An acidic protein surface invites a binder covered in positive charge, but salt bridges compete with water, and long charged side chains need room. The site on this target, an Immunity 53 family protein from Xanthocytophaga, poses that problem: its aspartates and glutamates lie across helices and loops, beside a tail that mixes charged and nonpolar residues. Our binder is an antibody Fv. Every structure and outcome here is a computational prediction, with no assay behind it.

Target sequence: MNVLKWLEDWYANECNGDWEHGFGIKIETLDNPVWNVTIDLEETALEDVVIPYQYFEKQEGDFYGFKIENKQYNAFGDPSKLEFLLLNFQKIVEDTIRGPEM

Starting design: VH: EVKLVESGGGLVQPGGSLKLSCAASGISISSITLSWVRQTPEKRLEWVAYIYYNSDDTYYPDTVKGRFTISRDNAKNSLYLQMSSLRSEDTAMYYCARVKFVRRGRLLLIVWGAGTTVTVSS VL: DIQMTQSPSSLSASLGGKVTITCKASQDISKYLAWYQHKPGKGPRLLIQYTSKLSPDIPSRFTGSGSGRDYSFSISNLEPEDIAIYYCLQYNSRYTFGGGTQLEIK

Numbering runs sequentially along each chain. Binder residues are marked VH or VL, and unmarked residues belong to the target. Each step mutates the working design, the best one so far.

Does VH Ser30Tyr/Val102Trp sacrifice predicted binding strength?

Prediction: Yes, strength is sacrificed. VH Ser30 only grazes Asp9, and VH Val102 brushes Thr44 and Ala45. With both aromatic replacements, the binder cannot be placed reliably. The rings may be too bulky, though there are no contacts to confirm it.

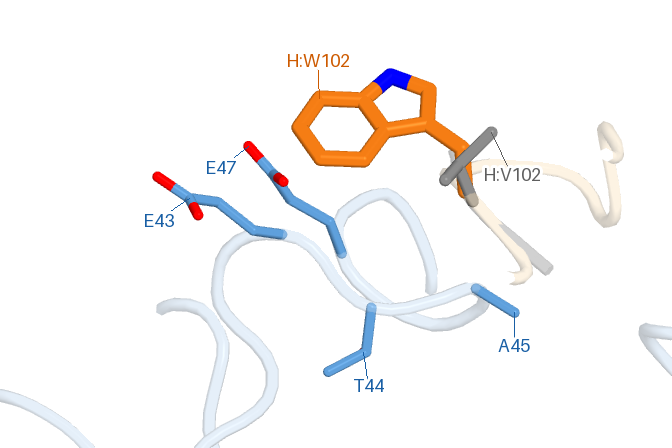
VH Val102Trp near Thr44 and Ala45, with the old side chain gray, the new one orange and target residues blue. In every panel, a dashed line is a polar contact in that particular model; the text counts only contacts that most of the models share.

Gain, loss or no change from VH Tyr53Arg/Asp57Asn/Arg103Leu?

Prediction: Loss. VH Arg103 forms salt bridges with Glu47 and Asp48, whereas leucine merely rests against Asp48. VH Asn57 gives up the aspartate's bridge to target Arg98, and VH Arg53 adds only glancing contacts. The lost charge pairs probably outweigh the hydrogen bonds gained elsewhere.

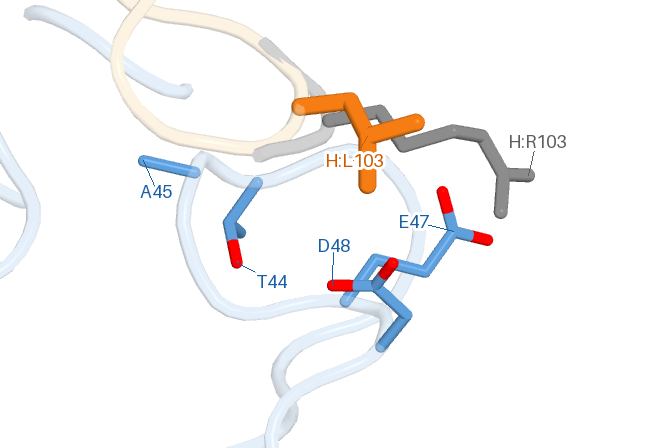
VH Arg103Leu beside Glu47 and Asp48.

Up, down or flat: binding after VH Ile32Leu/VH Gly105Ile/VL Lys53Tyr?

Prediction: Far down. No dependable complex emerges. VH Ile32 had lightly touched Asn13, VH Gly105 lay near Ala45 and Thr96, and VL Lys53 paired with Glu43. Tyrosine cannot replace that charge, and isoleucine restricts a backbone that glycine leaves flexible, so either might contribute.

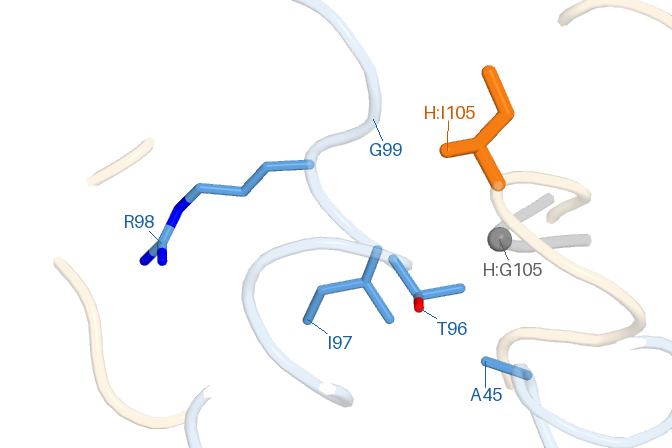
VH Gly105Ile near Ala45, Thr96 and target Arg98.

In what direction, if any, would VH Arg104Gly/Leu107Met move binding?

Prediction: Sharply upward, and this becomes the working design. VH Gly104 surrenders the arginine's salt bridge to Asp48 and backbone bond to Ala45. VH Met107 leaves the leucine's spot on Met102 and just brushes target Arg98. In exchange, VH Gly105 bonds backbone to backbone with target Arg98, while VH Tyr50 and VH Tyr59 settle on Pro100. A more flexible CDR-H3 loop may fit the tail better, though neither mutation is tested alone.

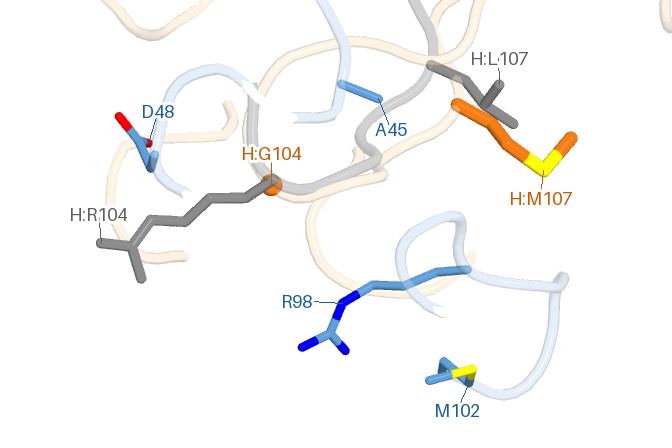
VH Arg104Gly/Leu107Met with target Ala45, Asp48, Arg98 and Met102.

Is VH Phe101Tyr/VH Arg106Lys/VL Ser93Gly favourable or unfavourable for binding?

Prediction: Neither; it looks neutral and is not kept. Either ring at VH 101 lies against Ile97. VH Lys106 loses the arginine's packing on target Arg98 but also escapes its like charge. That relief may offset losing the VL Ser93 hydrogen bond to Met102 and the VL Arg94 bridge to Glu101.

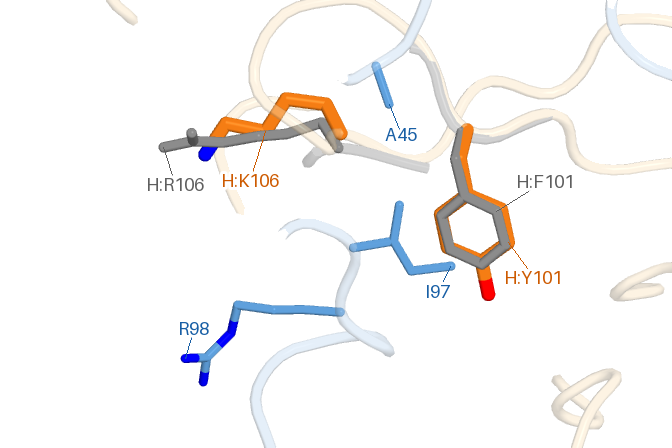
VH Phe101Tyr/Arg106Lys beside target Ile97 and Arg98.

Does VH Tyr50Met/Lys100Gln give better predicted affinity than the working design has?

Prediction: No, much poorer affinity. VH Lys100 forms a salt bridge with Glu14, while neutral glutamine bonds to the backbone of Asn13 and Glu14. VH Met50 loses the ring's contact with Pro100. The binder shifts and the VH Gly105 backbone bond breaks, suggesting that one or both original residues help position it.

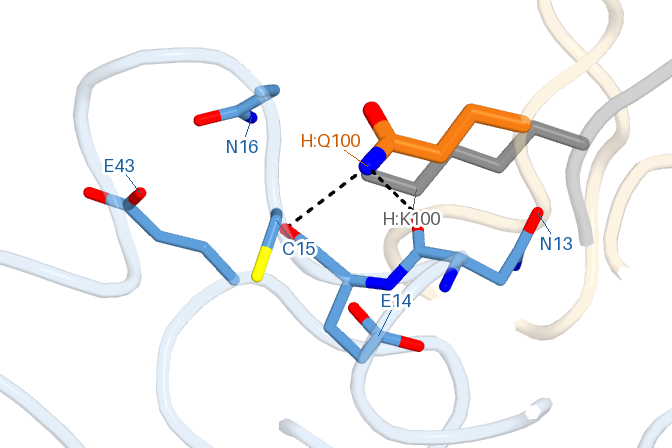
VH Lys100Gln near Asn13 and Glu14.

Does VH Ser31Val/Tyr52Val/Tyr59Trp sacrifice predicted binding strength?

Prediction: No, strength improves, and all three mutations carry forward. VH Val31 keeps serine's contact with Asp9, reaches Ala12 and bonds through its backbone to Asn13, which VH Tyr53 now meets too. VH 52 moves from Ile97 to Pro100, and VH Trp59 extends its coverage from Pro100 to Glu101. Better nonpolar packing on both helix and tail is a plausible reason.

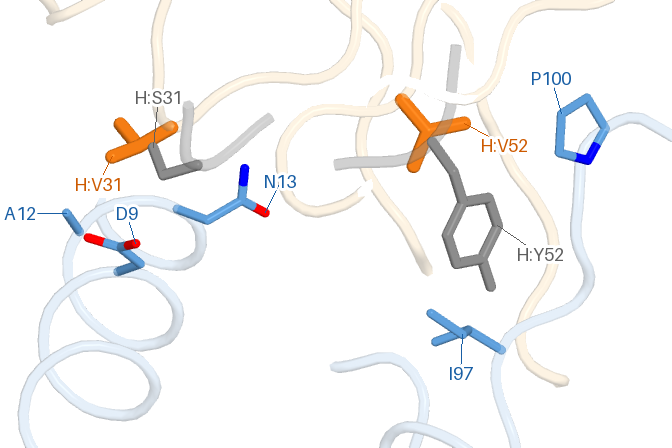
VH Ser31Val/Tyr52Val with Asp9, Ala12, Asn13, Ile97 and Pro100.

Gain, loss or no change from VH Tyr50Lys/VH Arg98Gly/VH Arg103Tyr/VL Ser93Gln?

Prediction: A large loss. The variant has no trustworthy placement. Each replaced residue had a partner: VH Tyr50 had Pro100, VH Arg98 the Asn13 backbone, VH Arg103 the acids Glu47 and Asp48, and VL Ser93 the Met102 backbone. With so much disturbed, no single mutation can be blamed.

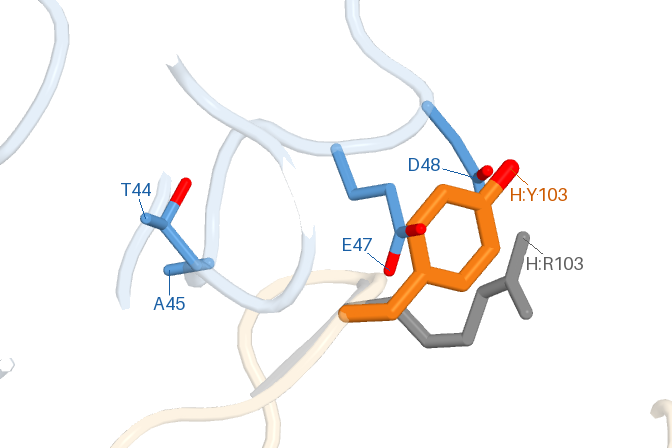
VH Arg103Tyr laid onto the earlier design's pose, near Glu47 and Asp48.

Up, down or flat: binding after VH Asn54Gln/VL Tyr95Phe?

Prediction: Flat, so the working design stands. The longer VH Gln54 rests against Trp6, which asparagine scarcely reaches, but this apparently adds little. Neither ring at VL 95 makes lasting contact with the target.

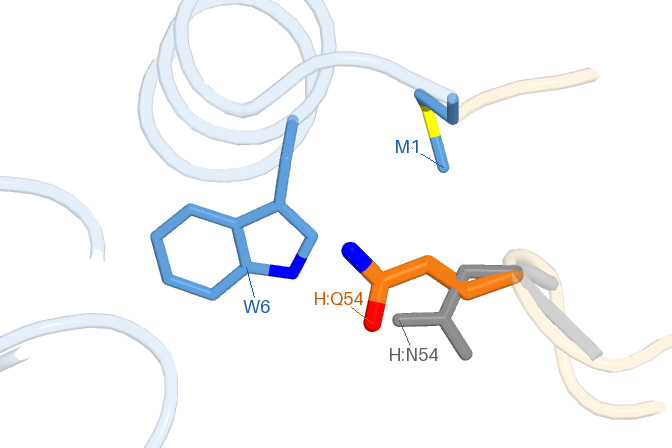
VH Asn54Gln beside Met1 and Trp6.

In what direction, if any, would VH Val31Leu/VH Val102Leu/VL Ser93Asp move binding?

Prediction: Steeply downward. The bound arrangement becomes uncertain, so explanations are tentative. Leucine may be too long where VH Val31 fits against Asp9 and Ala12, or where VH Val102 skims Thr44 and Ala45. VL Asp93 also puts negative charge where serine bonded to Met102, next to acidic Glu101.

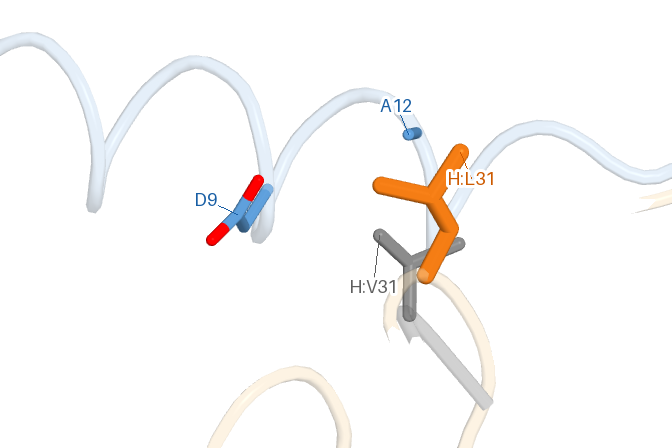
VH Val31Leu near Asp9 and Ala12.

Is VH Asn54Gln/VH Val99Thr/VH Met107Leu/VL Tyr95Phe favourable or unfavourable for binding?

Prediction: Favourable, and the set joins the working design. VH Gln54 now hydrogen bonds to Trp6. Restoring VH Leu107 removes methionine's contact with Pro100, while VH Asp57 moves against that proline and VH Tyr50 bonds to its backbone. VH 99 and VL 95 have no steady partner on the target before or after. Since VH Asn54Gln/VL Tyr95Phe alone looks neutral, the gain seems to need at least one of the other mutations, perhaps through loop shape.

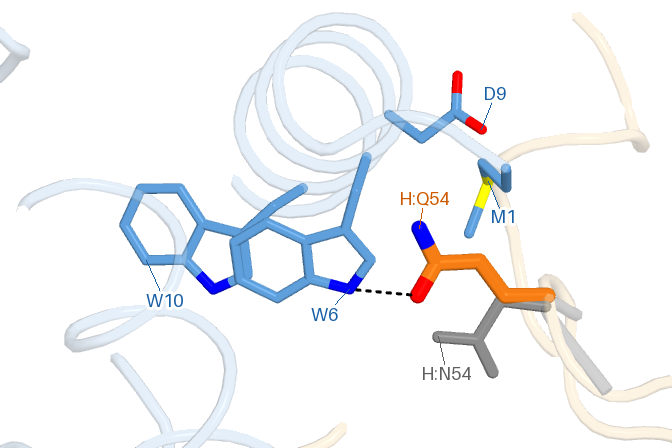
VH Asn54Gln with Met1, Trp6, Asp9 and Trp10.

Does VH Tyr50Ile/Tyr53Leu give better predicted affinity than the working design has?

Prediction: No, about equal affinity, and the tyrosines stay. VH Ile50 still meets Pro100 but has no hydroxyl for the hydrogen bond. VH Leu53 only grazes Asn13, where tyrosine covered it and Asp9. New packing on Pro100 by VH Val52 and VH Leu107 may compensate.

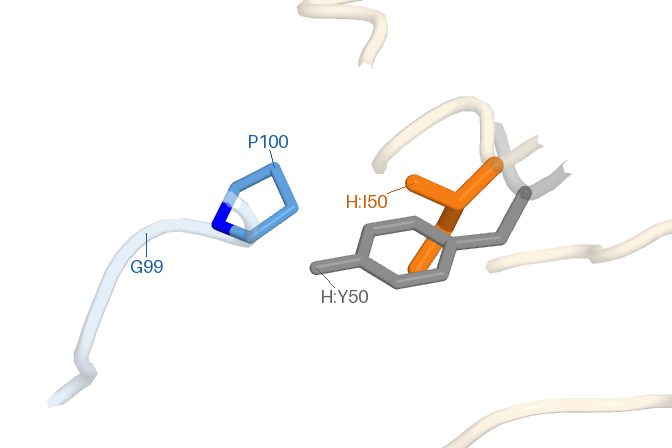
VH Tyr50Ile beside Gly99 and Pro100.

Does VH Tyr53Phe/VH Gly104Asn/VL Ser93Asp sacrifice predicted binding strength?

Prediction: Yes, a great deal. VH Phe53 keeps Asn13 but loses Asp9, and VH Asn104 retains the backbone bond that glycine by now makes with Ala45. Along the tail, VL Asp93 loses the bond to Met102, and VH Tyr50 and VH Asp57 leave Pro100. Charge repulsion or a less pliable loop could be loosening that region.

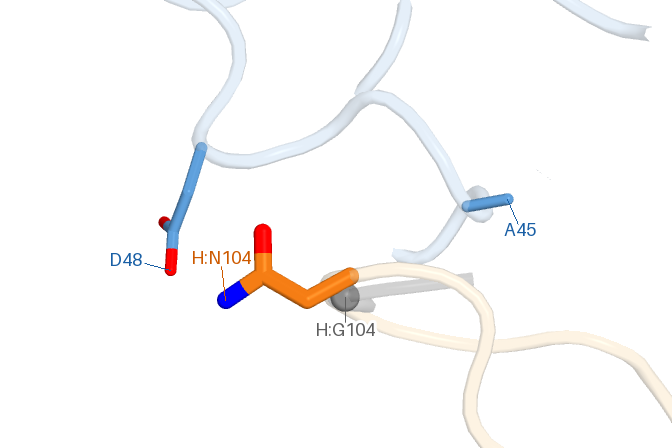
VH Gly104Asn near Ala45 and Asp48.

Gain, loss or no change from VH Gln54Arg/Asp56Gly?

Prediction: No change, and neither mutation is adopted. VH Arg54 trades the hydrogen bond to Trp6 for packing on Met1 and Trp6 and a salt bridge with Asp9. VH 56 stays disengaged, and VL Ser93 loses its bond to Met102. The exchanges appear to cancel.

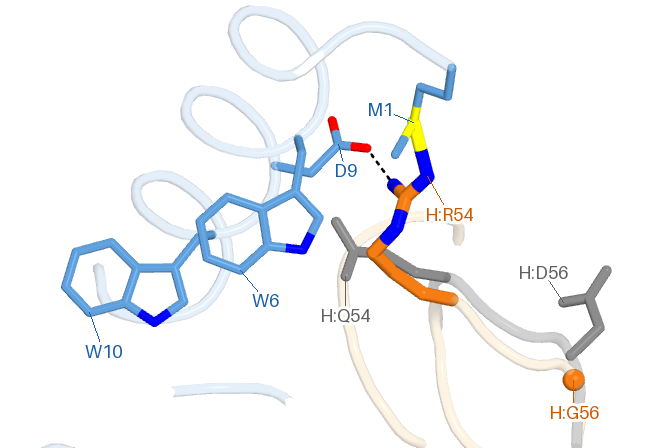
VH Gln54Arg/Asp56Gly with Met1, Trp6 and Asp9.

Up, down or flat: binding after VH Asp57Phe/Gly105Leu?

Prediction: Down, by a wide margin. VH Leu105 lies against Thr96 and Ile97 but lacks glycine's backbone bond to target Arg98. VH Phe57 meets Met102 instead of Pro100. The binder shifts and VH Tyr50 also comes off Pro100, so the new greasy contacts seem a poor substitute for the original fit.

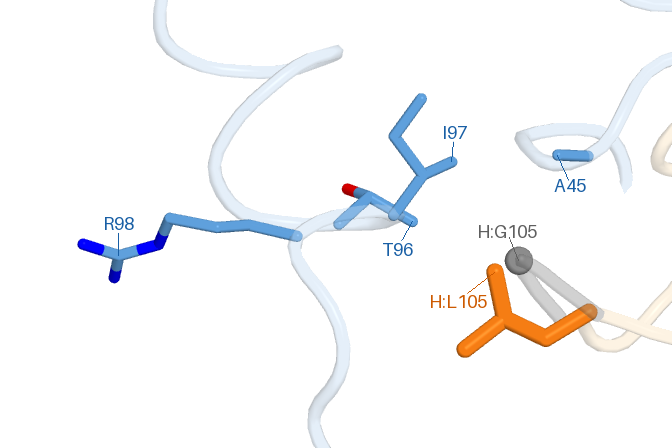
VH Gly105Leu beside target Thr96, Ile97 and Arg98.

In what direction, if any, would VH Tyr53Leu/Arg98Tyr/Phe101Ile/Arg103Asn move binding?

Prediction: Strongly downward. No reliable binding geometry remains. The mutations remove rings that sat on Asp9, Asn13 and Ile97, along with the arginines that bonded to the Asn13 and Cys15 backbone and paired with Asp48. Stripping positive charge from a loop facing acidic residues is a likely contributor.

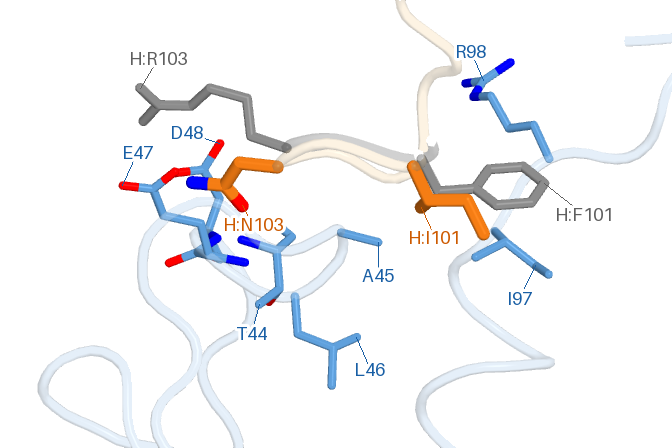
VH Arg103Asn/Phe101Ile laid onto the earlier design's pose, near Glu47, Asp48 and Ile97.

Is VH Tyr53Arg/Gln54Arg/Trp59Tyr/Gly104Ser favourable or unfavourable for binding?

Prediction: Very unfavourable. VH Arg54 swaps the Trp6 bond for a bridge to Asp9, and VH Ser104 keeps the backbone bond to Ala45. However, VH Arg53 and VH Tyr59 only skim the helix and tail that their predecessors pressed against, and VH Val31 loses Ala12 and Asn13. Extra charge apparently cannot make up for looser packing.

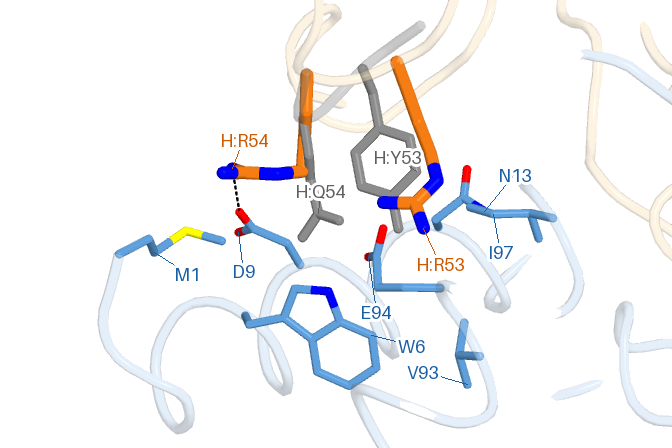
VH Gln54Arg/Tyr53Arg with Met1, Trp6, Asp9, Asn13 and Ile97.

Does VH Tyr53Thr/Gly105Arg give better predicted affinity than the working design has?

Prediction: No, far poorer affinity. The short VH Thr53 loses Asp9 and Asn13. VH Arg105 reaches Ile97 and the Gly99 backbone, but glycine's bond to target Arg98 is gone. The binder shifts, shedding contacts with Ala12 and Pro100, perhaps to make room for the arginine.

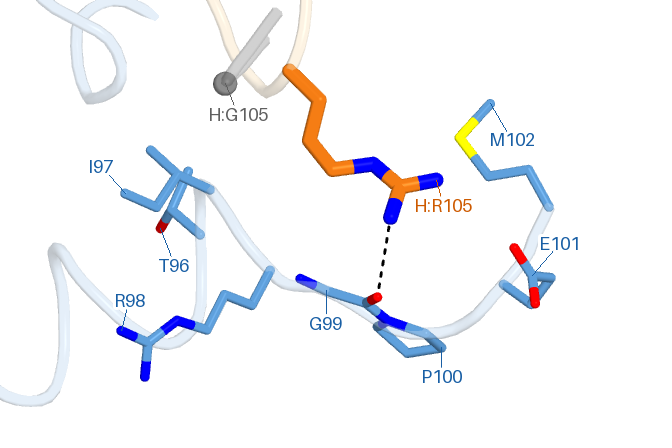
VH Gly105Arg near target Ile97, Arg98 and Gly99.

The best design overall comes from step 11. It carries VH Ser31Val/Tyr52Val/Asn54Gln/Tyr59Trp/Val99Thr/Arg104Gly and VL Tyr95Phe, has a confidently modelled interface, and is predicted to bind far better than the start.

Final design: VH: EVKLVESGGGLVQPGGSLKLSCAASGISISVITLSWVRQTPEKRLEWVAYIVYQSDDTWYPDTVKGRFTISRDNAKNSLYLQMSSLRSEDTAMYYCARTKFVRGGRLLLIVWGAGTTVTVSS VL: DIQMTQSPSSLSASLGGKVTITCKASQDISKYLAWYQHKPGKGPRLLIQYTSKLSPDIPSRFTGSGSGRDYSFSISNLEPEDIAIYYCLQYNSRFTFGGGTQLEIK

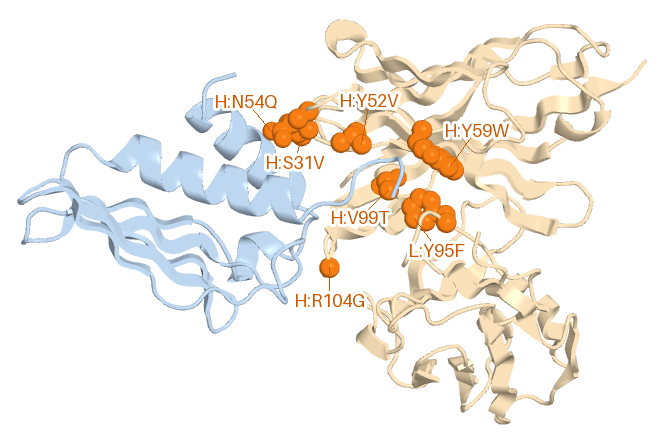
The final complex, with the target pale blue, the binder pale orange and side chains that differ from the start as orange spheres.

What does this target want? Because the mutations come in groups, the lessons for single positions are inferences. The predictions favour positive side chains with specific partners: VH Lys100 at Glu14, VH Arg103 at Glu47 and Asp48, VL Lys53 at Glu43, and VH Arg98 at the backbone of Asn13 and Cys15. They favour glycine at VH 104 and VH 105, where the loop's own backbone bonds to Ala45 and target Arg98.

Around that loop, they favour close packing: a compact valine at VH 31 on the helix, an aromatic ring at VH 101 on Ile97, and VH Tyr50 and VH Trp59 on Pro100. There is some latitude, since isoleucine at VH 50 with leucine at VH 53 looks neutral, and VH 54 can take glutamine or arginine.

The predictions argue against removing the charges at VH 98, VH 100 and VH 103, enlarging VH Val102, adding a side chain at VH 104 or VH 105, or placing aspartate at VL 93. Here, a new salt bridge or nonpolar contact is not expected to help if it costs the binder its close fit against the helix and tail.